# Reading an antibody interface with a PRC-barrel domain protein

The target is a PRC-barrel domain protein from Bacillaceae, or possibly one domain of it: MRTFSLLKGLPVYELKSGEKIGDIYDLNISSSGIVKGILIKNGDFFRKSYMIRIENITDFGLDGVMVQDKKVLEPINSPDYTLEHKQSLTGKMIMSNKGDKLGLLEDVYFLEEMGTIVGYELTDGFFSDITEGKRVVKTADPPAIGKDAIIVNVKTT

The starting binder is an antibody Fv: VH: QVQLVQSGAEVKKPGSSVKVSCKASGGTSIVYSIHWVRQAPGQGLEWMGGIFIIFELPDYNQRFKGRVTITADESTSTAYMELSSLRSEDTAVYYCARSEKVTFRGTIFDYWGQGTLVTVSS VL: DIVMTQTPLSLSVTPGQPASISCRSSQSLQLLTGLILLHWYLQKPGQSPQLLIYFASKRASGVPDRFSGSGSGTDFTLKISRVEAEDVGVYYCMQSRQRPPTFGQGTKLEIK

The predicted pose of the binder on its target:
Amino acid sequence: MRTFSLLKGLPVYELKSGEKIGDIYDLNISSSGIVKGILIKNGDFFRKSYMIRIENITDFGLDGVMVQDKKVLEPINSPDYTLEHKQSLTGKMIMSNKGDKLGLLEDVYFLEEMGTIVGYELTDGFFSDITEGKRVVKTADPPAIGKDAIIVNVKTT
Amino acid sequence: QVQLVQSGAEVKKPGSSVKVSCKASGGTSIVYSIHWVRQAPGQGLEWMGGIFIIFELPDYNQRFKGRVTITADESTSTAYMELSSLRSEDTAVYYCARSEKVTFRGTIFDYWGQGTLVTVSS
Amino acid sequence: DIVMTQTPLSLSVTPGQPASISCRSSQSLQLLTGLILLHWYLQKPGQSPQLLIYFASKRASGVPDRFSGSGSGTDFTLKISRVEAEDVGVYYCMQSRQRPPTFGQGTKLEIK
Repeated sequence: MRTFSLLKGLPVYELKSGEKIGDIYDLNISSSGIVKGILIKNGDFFRKSYMIRIENITDFGLDGVMVQDKKVLEPINSPDYTLEHKQSLTGKMIMSNKGDKLGLLEDVYFLEEMGTIVGYELTDGFFSDITEGKRVVKTADPPAIGKDAIIVNVKTT
Repeated sequence: QVQLVQSGAEVKKPGSSVKVSCKASGGTSIVYSIHWVRQAPGQGLEWMGGIFIIFELPDYNQRFKGRVTITADESTSTAYMELSSLRSEDTAVYYCARSEKVTFRGTIFDYWGQGTLVTVSS
Repeated sequence: DIVMTQTPLSLSVTPGQPASISCRSSQSLQLLTGLILLHWYLQKPGQSPQLLIYFASKRASGVPDRFSGSGSGTDFTLKISRVEAEDVGVYYCMQSRQRPPTFGQGTKLEIK
């Protein structure tokens, strides 16, 4: 299990050569709430951006992410959503399927194997995060991602 | 402050199973993991597996694959470890321990339960 | 699995004297960032283990400063500058760089 905050800024290496091929800057998230891949910046000052599909990642290490071969790099044509960039999800309102406002999206918890999002990390505002800790909402079903909000089915406990 | 309280000692026959509970309380973290570490008499420590309580996501030491089942009840903040097909070699103290890391790699056991003695004898 | 090897397995120390415990790993425990995923626990007689040192050198809350950890790569050391009677117990190193996390065999510290 990973969050984007744990991946952000990590290097990506090619196992075949030991070469660093880029740094992680975002996630590509589908309209059905699946992490499709990581977004990386390659190289130097004129850094090109690429996507790596989650199924092509060999290992999510603590120091970096591993791929077998840099041929897994894909151009970014039209990403569905990102957390912090184009069509960003961070700061969108998370609402329950019953109409309750749950909070603003801060991060996602996802499984490395298939990119399944298992939880949303929420914030009410800067001071509540400092004083009361982070809140996490579990998800059982695909979300509905809209223009103004993300609708999630909350698990009853 | 964080506390981990385990279920009481058990005496079991070979071939049976045991289920040990670990109730977590205190602290401010919502995302944490409970791990099971056992210690046979006069022996060292052996990690068996762990679970993220909120997500009910277990991970296992392959040495115990097929015999150990780790579960959680988020509503009571309780983790369970069930060890099946018990042998005399499974006689040990079973500890639960808490980690606040969001991955099993890089884990640090900040808090420990009191331990549960499981004795397997005929 | 990463094998953790402690030396010595037993240690008798006169109160007030220093003690040193070695831990070696079969693979490097150091990340590219320099972070070291090696931790030390103390199990006092009849008690649960307790965290003593984390990330090779950082003392856990409430741990006296007579305890210090050092090392890099595959070789690590726990030092007690002046052993006290309350330091009696078994000391374990643990790696958490790779699954499964693994412990050393333990070093029993006794007072002479």

Antibody residues carry the prefix H: (heavy) or L: (light), and target residues carry none. Numbering runs sequentially along each chain.

The site includes a largely hydrophobic surface formed by M1, L6, Y109, L111, V118 and V136, bordered by K138. A more polar region holds R2 and the stretch from D59 to D63. All structures and binding effects here are computed predictions, not laboratory measurements.

Each round mutates the reference, meaning the best design so far.

## 1. H:F55M and H:T103Q

Problem: What happens when methionine replaces a ring in CDR-H2 and glutamine replaces threonine in CDR-H3?

Solution: The pair is computed to be strongly unfavorable. H:F55 lies against M1, Y109, V118, G119, V136 and K138, while H:T103 only grazes the target. The variant cannot be placed reliably. Losing the ring is a plausible cause, but the two mutations are not separated.

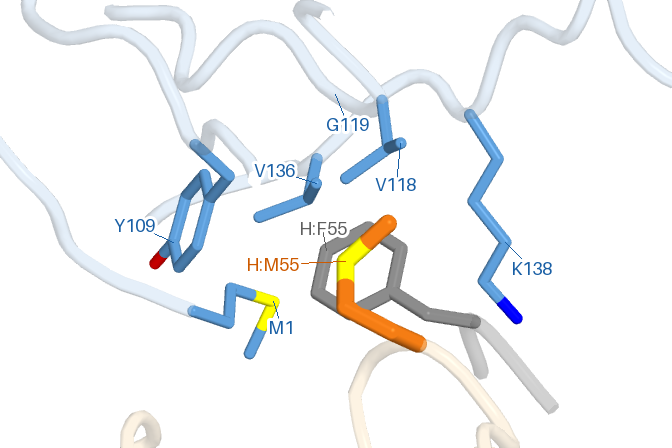
H:F55M near M1, Y109 and V118, with the old side chain gray, the new one orange and target residues blue. Here and below, any dashes link polar atoms that lie close in one sampled model; some don't hold up in repeat predictions, and the text doesn't count them.

## 2. H:R105K and L:R97H

Problem: Can lysine and histidine stand in for arginines in CDR-H3 and CDR-L3?

Solution: The computed effect is neutral, and the reference stays. H:K105 keeps the salt bridge to D59 but gives up packing on L62. L:R97 only brushes L62 and D63, and histidine finds no lasting contact. Neither arginine seems essential here.

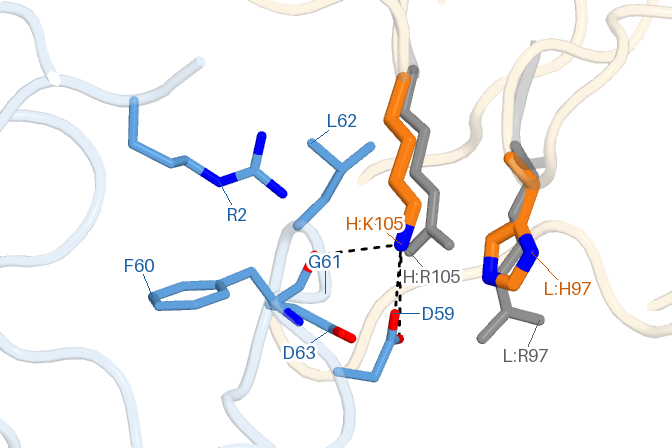
H:R105K and L:R97H beside D59, L62 and D63.

## 3. H:R105Q

Problem: What if H:R105 gives way to uncharged glutamine?

Solution: This mutation is computed to be favorable and enters the reference. The D59 salt bridge and L62 packing disappear, while both H:Q105 and H:T103 gain hydrogen bonds to R2. A neutral amide probably suits the neighborhood of positively charged R2 better than arginine or lysine does.

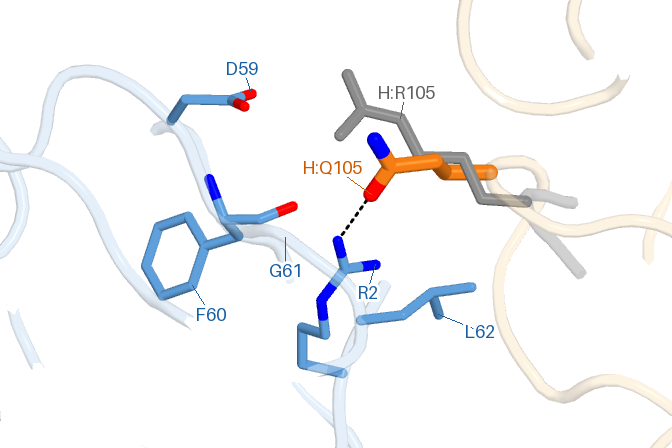
H:R105Q among R2, D59, F60 and L62.

## 4. H:I54F

Problem: How does phenylalanine compare with isoleucine at this CDR-H2 position?

Solution: Phenylalanine is computed to be favorable and is carried forward. In the reference, H:I54 rests on V136. H:F54 packs against both V136 and K138 and adds a backbone hydrogen bond to K138. Its shape may let the loop settle more closely along this target strand.

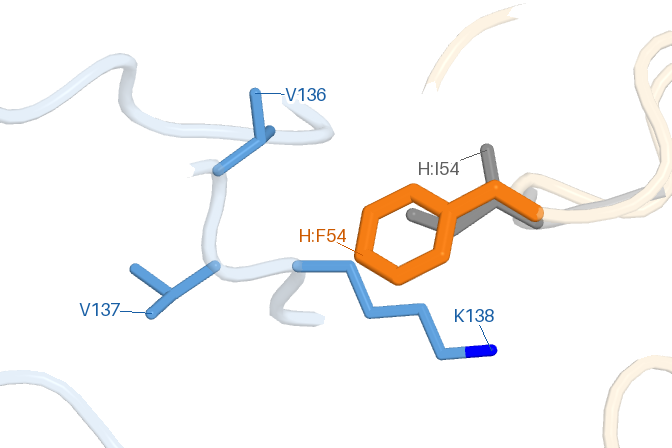
H:I54F alongside V136, V137 and K138.

## 5. H:F55R

Problem: Can arginine, with its long chain and flat charged tip, replace H:F55?

Solution: The computed effect is strongly unfavorable. The ring covers M1, Y109, V118, G119 and K138, whereas the arginine variant has no dependable binding arrangement. This mutation isolates the position and suggests that the surface needs a well-fitting hydrophobic side chain.

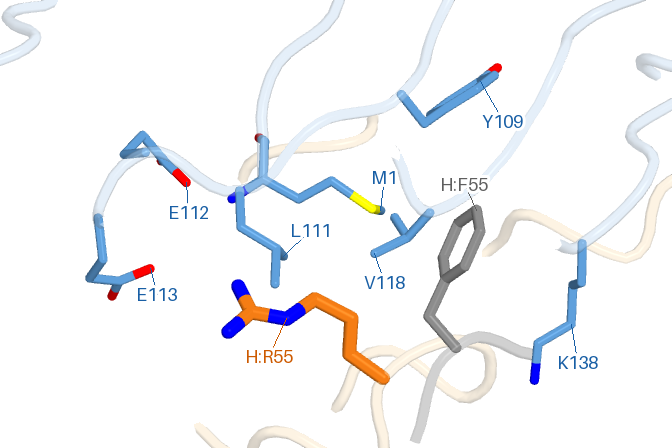
H:F55R with M1, Y109, L111, V118 and K138.

## 6. H:V31W and H:F52V

Problem: What follows from adding bulk in CDR-H1 while removing it in CDR-H2?

Solution: Together these mutations are computed to be strongly unfavorable. H:V31 contacts Y109 and V136, and H:F52 leans on M1, but the variant's placement is too uncertain to assign contacts. Tryptophan may crowd its neighbors, valine may leave M1 uncovered, or both.

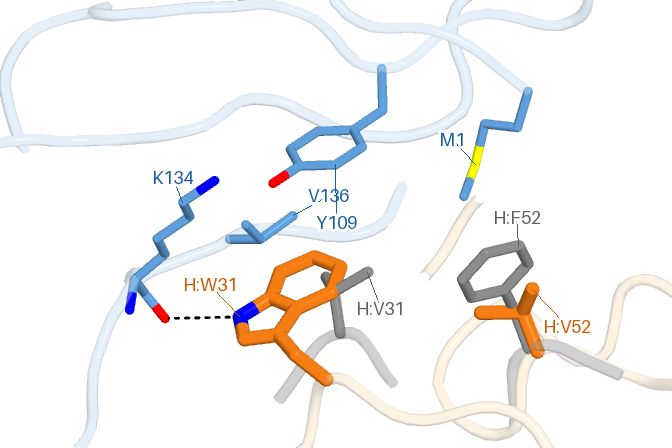
H:V31W and H:F52V near M1, Y109, K134 and V136.

## 7. H:L57V and L:L35E

Problem: How does the design respond to a shorter CDR-H2 side chain and a new acid in CDR-L1?

Solution: The combination is computed to be favorable, so both mutations join the reference. H:L57 touches M1 and L111, while valine retains only L111. Neither L:L35 nor L:E35 engages the target consistently. The contacts do not explain the gain, and neither mutation can claim it alone.

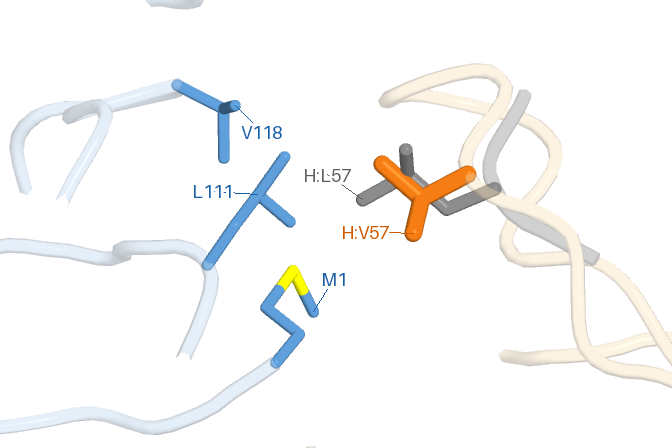
H:L57V beside M1, L111 and V118.

## 8. H:V31R

Problem: What does a long, positive side chain do in place of H:V31?

Solution: It is computed to be unfavorable. Valine's packing against Y109 is exchanged for a hydrogen bond to Y109 and a salt bridge to E121. These polar links may not repay the cost of stripping water from arginine and fitting it into a compact residue's place.

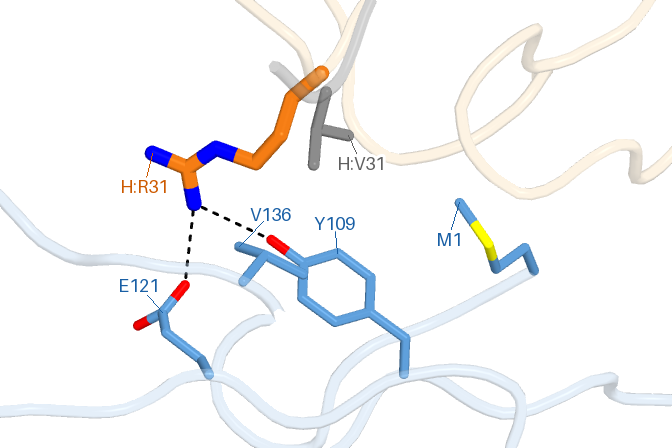
H:V31R with Y109, E121 and V136.

## 9. H:V102F

Problem: How does a larger hydrophobic residue fare at this CDR-H3 position?

Solution: Phenylalanine is computed to be strongly unfavorable. H:V102 meets both L6, in a helix, and Y109, in a strand. The ring keeps only Y109, which suggests that it is too large to sit where valine does.

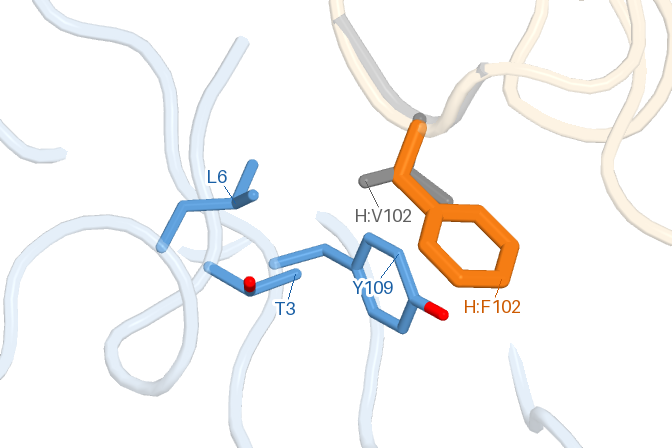
H:V102F near T3, L6 and Y109.

## 10. L:L32S

Problem: Does it matter if this CDR-L1 leucine becomes a small, polar serine?

Solution: Little change is computed, and the reference keeps leucine. The backbone hydrogen bond to D63 survives, and serine replaces packing on D63 with a further hydrogen bond. The backbone contact may matter more than the side chain's identity.

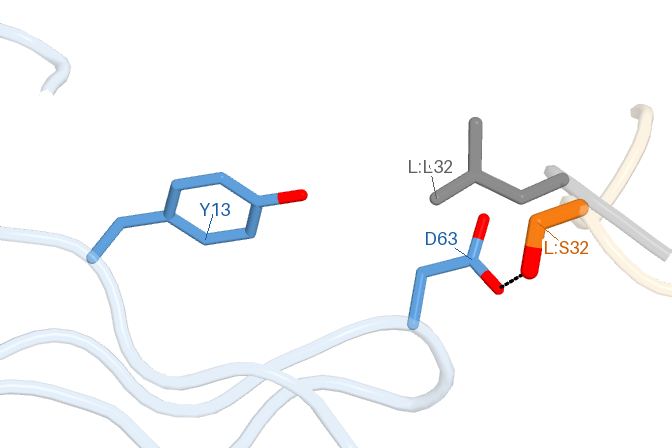
L:L32S beside Y13 and D63.

## 11. H:Q105Y

Problem: Tyrosine can also form hydrogen bonds, so how does it compare with H:Q105?

Solution: The swap is computed to be unfavorable. Glutamine hydrogen-bonds to R2 and the F60 backbone while touching L62. Tyrosine packs against R2 and L62 and bonds to D59 instead, and H:T103 loses contact with L6. As with arginine and lysine, engaging D59 appears less useful than bonding to R2.

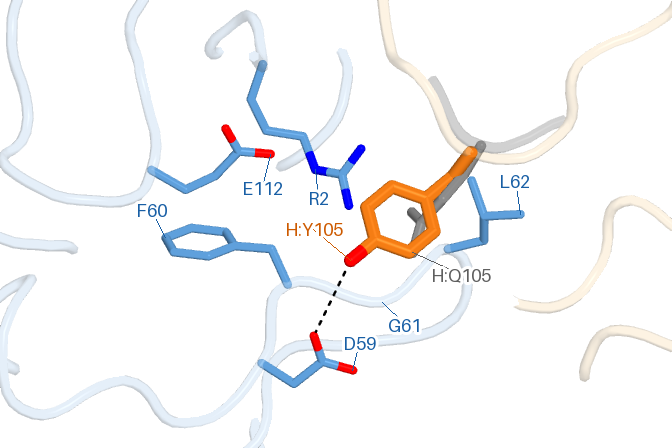
H:Q105Y among R2, D59, F60 and L62.

## 12. H:F55E and L:L31I

Problem: What results from an acid in CDR-H2 combined with a leucine isomer in CDR-L1?

Solution: A strongly unfavorable effect is computed, and the antibody docks differently. H:E55 leaves the surface around M1 and Y109, forming a salt bridge with K8 and packing and hydrogen-bonding with H85, close to the like charge of E84. L:I31 touches L6, whereas leucine meets L62 and D63. Loss of the hydrophobic ring probably drives the shift, although this pair cannot establish that.

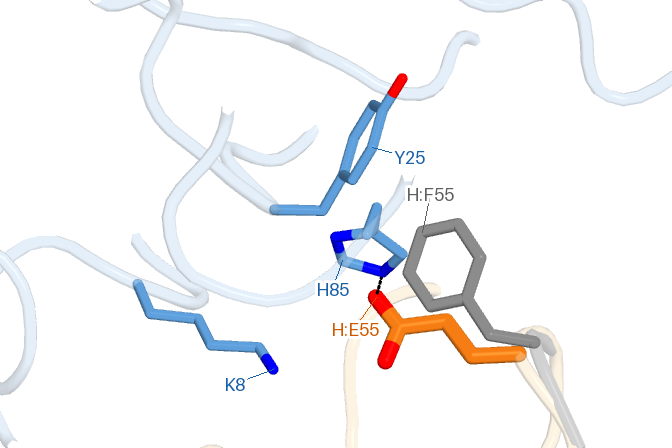
H:F55E near K8, Y25 and H85, with the reference binder overlaid on the variant's pose.

## 13. H:F54W

Problem: What is the effect of enlarging the H:F54 ring to tryptophan?

Solution: The larger ring is computed to be unfavorable. Phenylalanine lies along V136, V137 and K138, with a backbone hydrogen bond to K138. Tryptophan retains only the K138 packing, perhaps because its bulk lifts the loop off the strand.

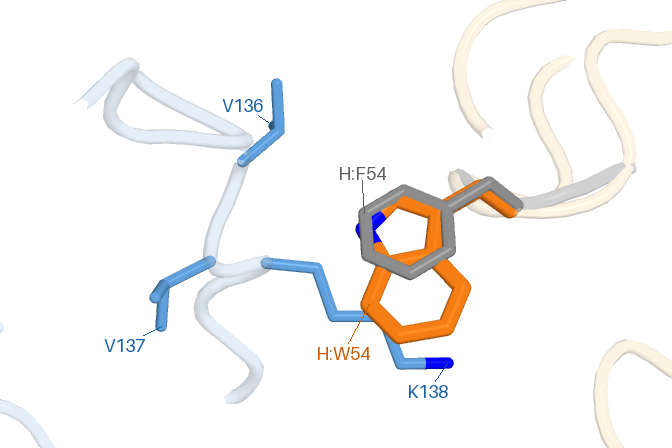
H:F54W alongside V136, V137 and K138.

## 14. H:F52Y

Problem: What difference does a hydroxyl on H:F52 make?

Solution: Its computed effect is unfavorable. Either ring rests on M1, but H:T103 loses its hydrogen bond to the M1 backbone and its L6 contact, packing against R2 instead. The cost therefore seems to arise indirectly, in CDR-H3.

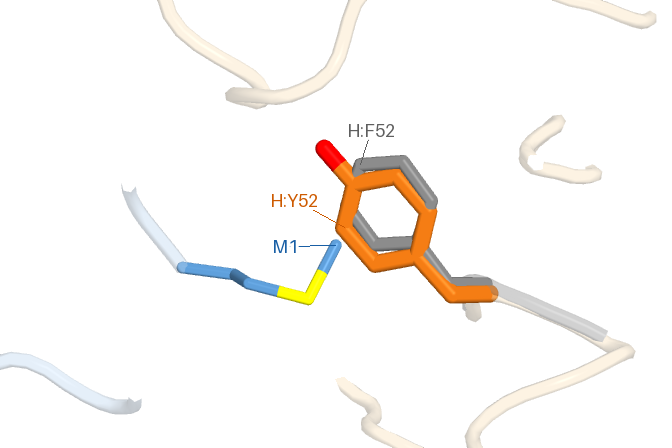
H:F52Y next to M1.

## 15. H:V31I

Problem: How does one extra carbon on H:V31 affect the design?

Solution: The mutation is computed to be roughly neutral, so valine stays. Isoleucine keeps the Y109 contact and also reaches V136, without evident benefit. Either compact, branched hydrophobic residue appears to fit.

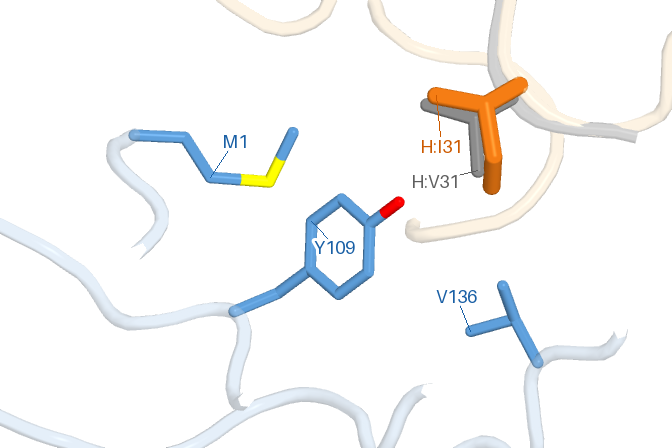
H:V31I with M1, Y109 and V136.

## 16. H:F54L and L:L32S

Problem: What happens when leucine replaces H:F54 alongside the CDR-L1 serine?

Solution: No clear change is computed, and the reference stands. H:L54 keeps V136 but loses V137 and K138, including the backbone hydrogen bond, while H:F55 gains G119. L:S32 again trades packing for a hydrogen bond to D63. In this pairing at least, the H:F54 ring seems dispensable.

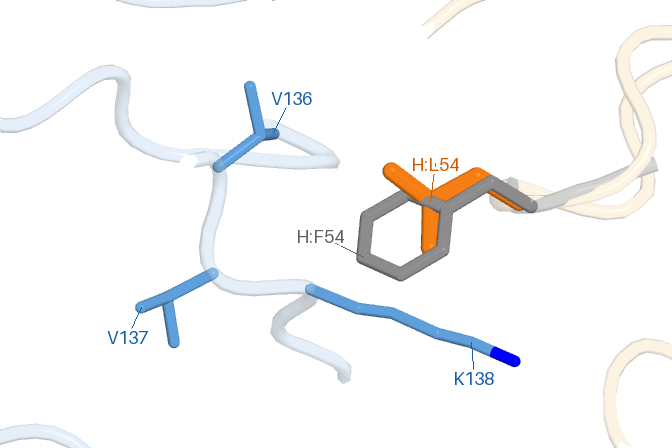
H:F54L beside V136, V137 and K138.

## What the target wants from a binder

The best design carries H:I54F, H:L57V, H:R105Q and L:L35E, and is computed to be far more favorable than the start: VH: QVQLVQSGAEVKKPGSSVKVSCKASGGTSIVYSIHWVRQAPGQGLEWMGGIFIFFEVPDYNQRFKGRVTITADESTSTAYMELSSLRSEDTAVYYCARSEKVTFQGTIFDYWGQGTLVTVSS VL: DIVMTQTPLSLSVTPGQPASISCRSSQSLQLLTGEILLHWYLQKPGQSPQLLIYFASKRASGVPDRFSGSGSGTDFTLKISRVEAEDVGVYYCMQSRQRPPTFGQGTKLEIK

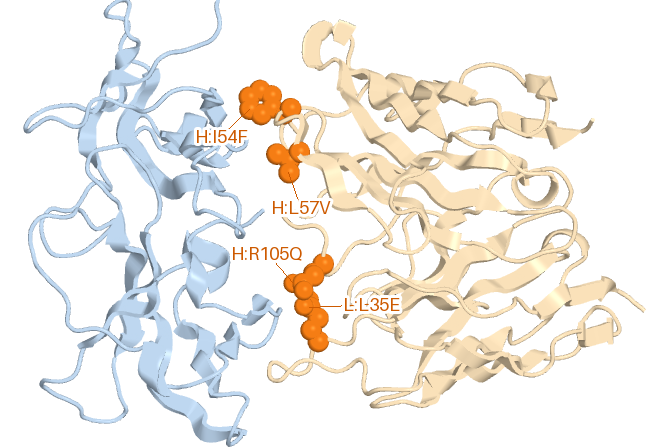
The final complex, with the target pale blue, the binder pale orange and side chains that differ from the start as orange spheres.

The predictions favor a hydrophobic center built on H:F55, which covers M1, Y109, V118, V136 and K138. Around it they prefer H:F52 against M1, a small H:V102 against L6 and Y109, and H:V31 or H:I31 on Y109. H:F54 suits the strand from V136 to K138, with leucine comparable when paired with L:L32S. H:V57, on L111, is supported only together with L:E35.

At the polar edge, the predictions favor neutral H:Q105, bonded to R2 and the F60 backbone, with H:T103 holding the M1 backbone. The light chain meets D63 through L:L31, L:R97 and the backbone of L:L32, where serine also serves. Framework residue H:E74 pairs with K138, though no round tests it.

The changes predicted to weaken binding, and so worth avoiding, are charge in place of H:F55 or H:V31, larger rings in place of H:F54 or H:V102, a hydroxyl on H:F52, and tyrosine or a positive residue in place of H:Q105. On this surface, a close fit appears to count for more than added bulk or another salt bridge.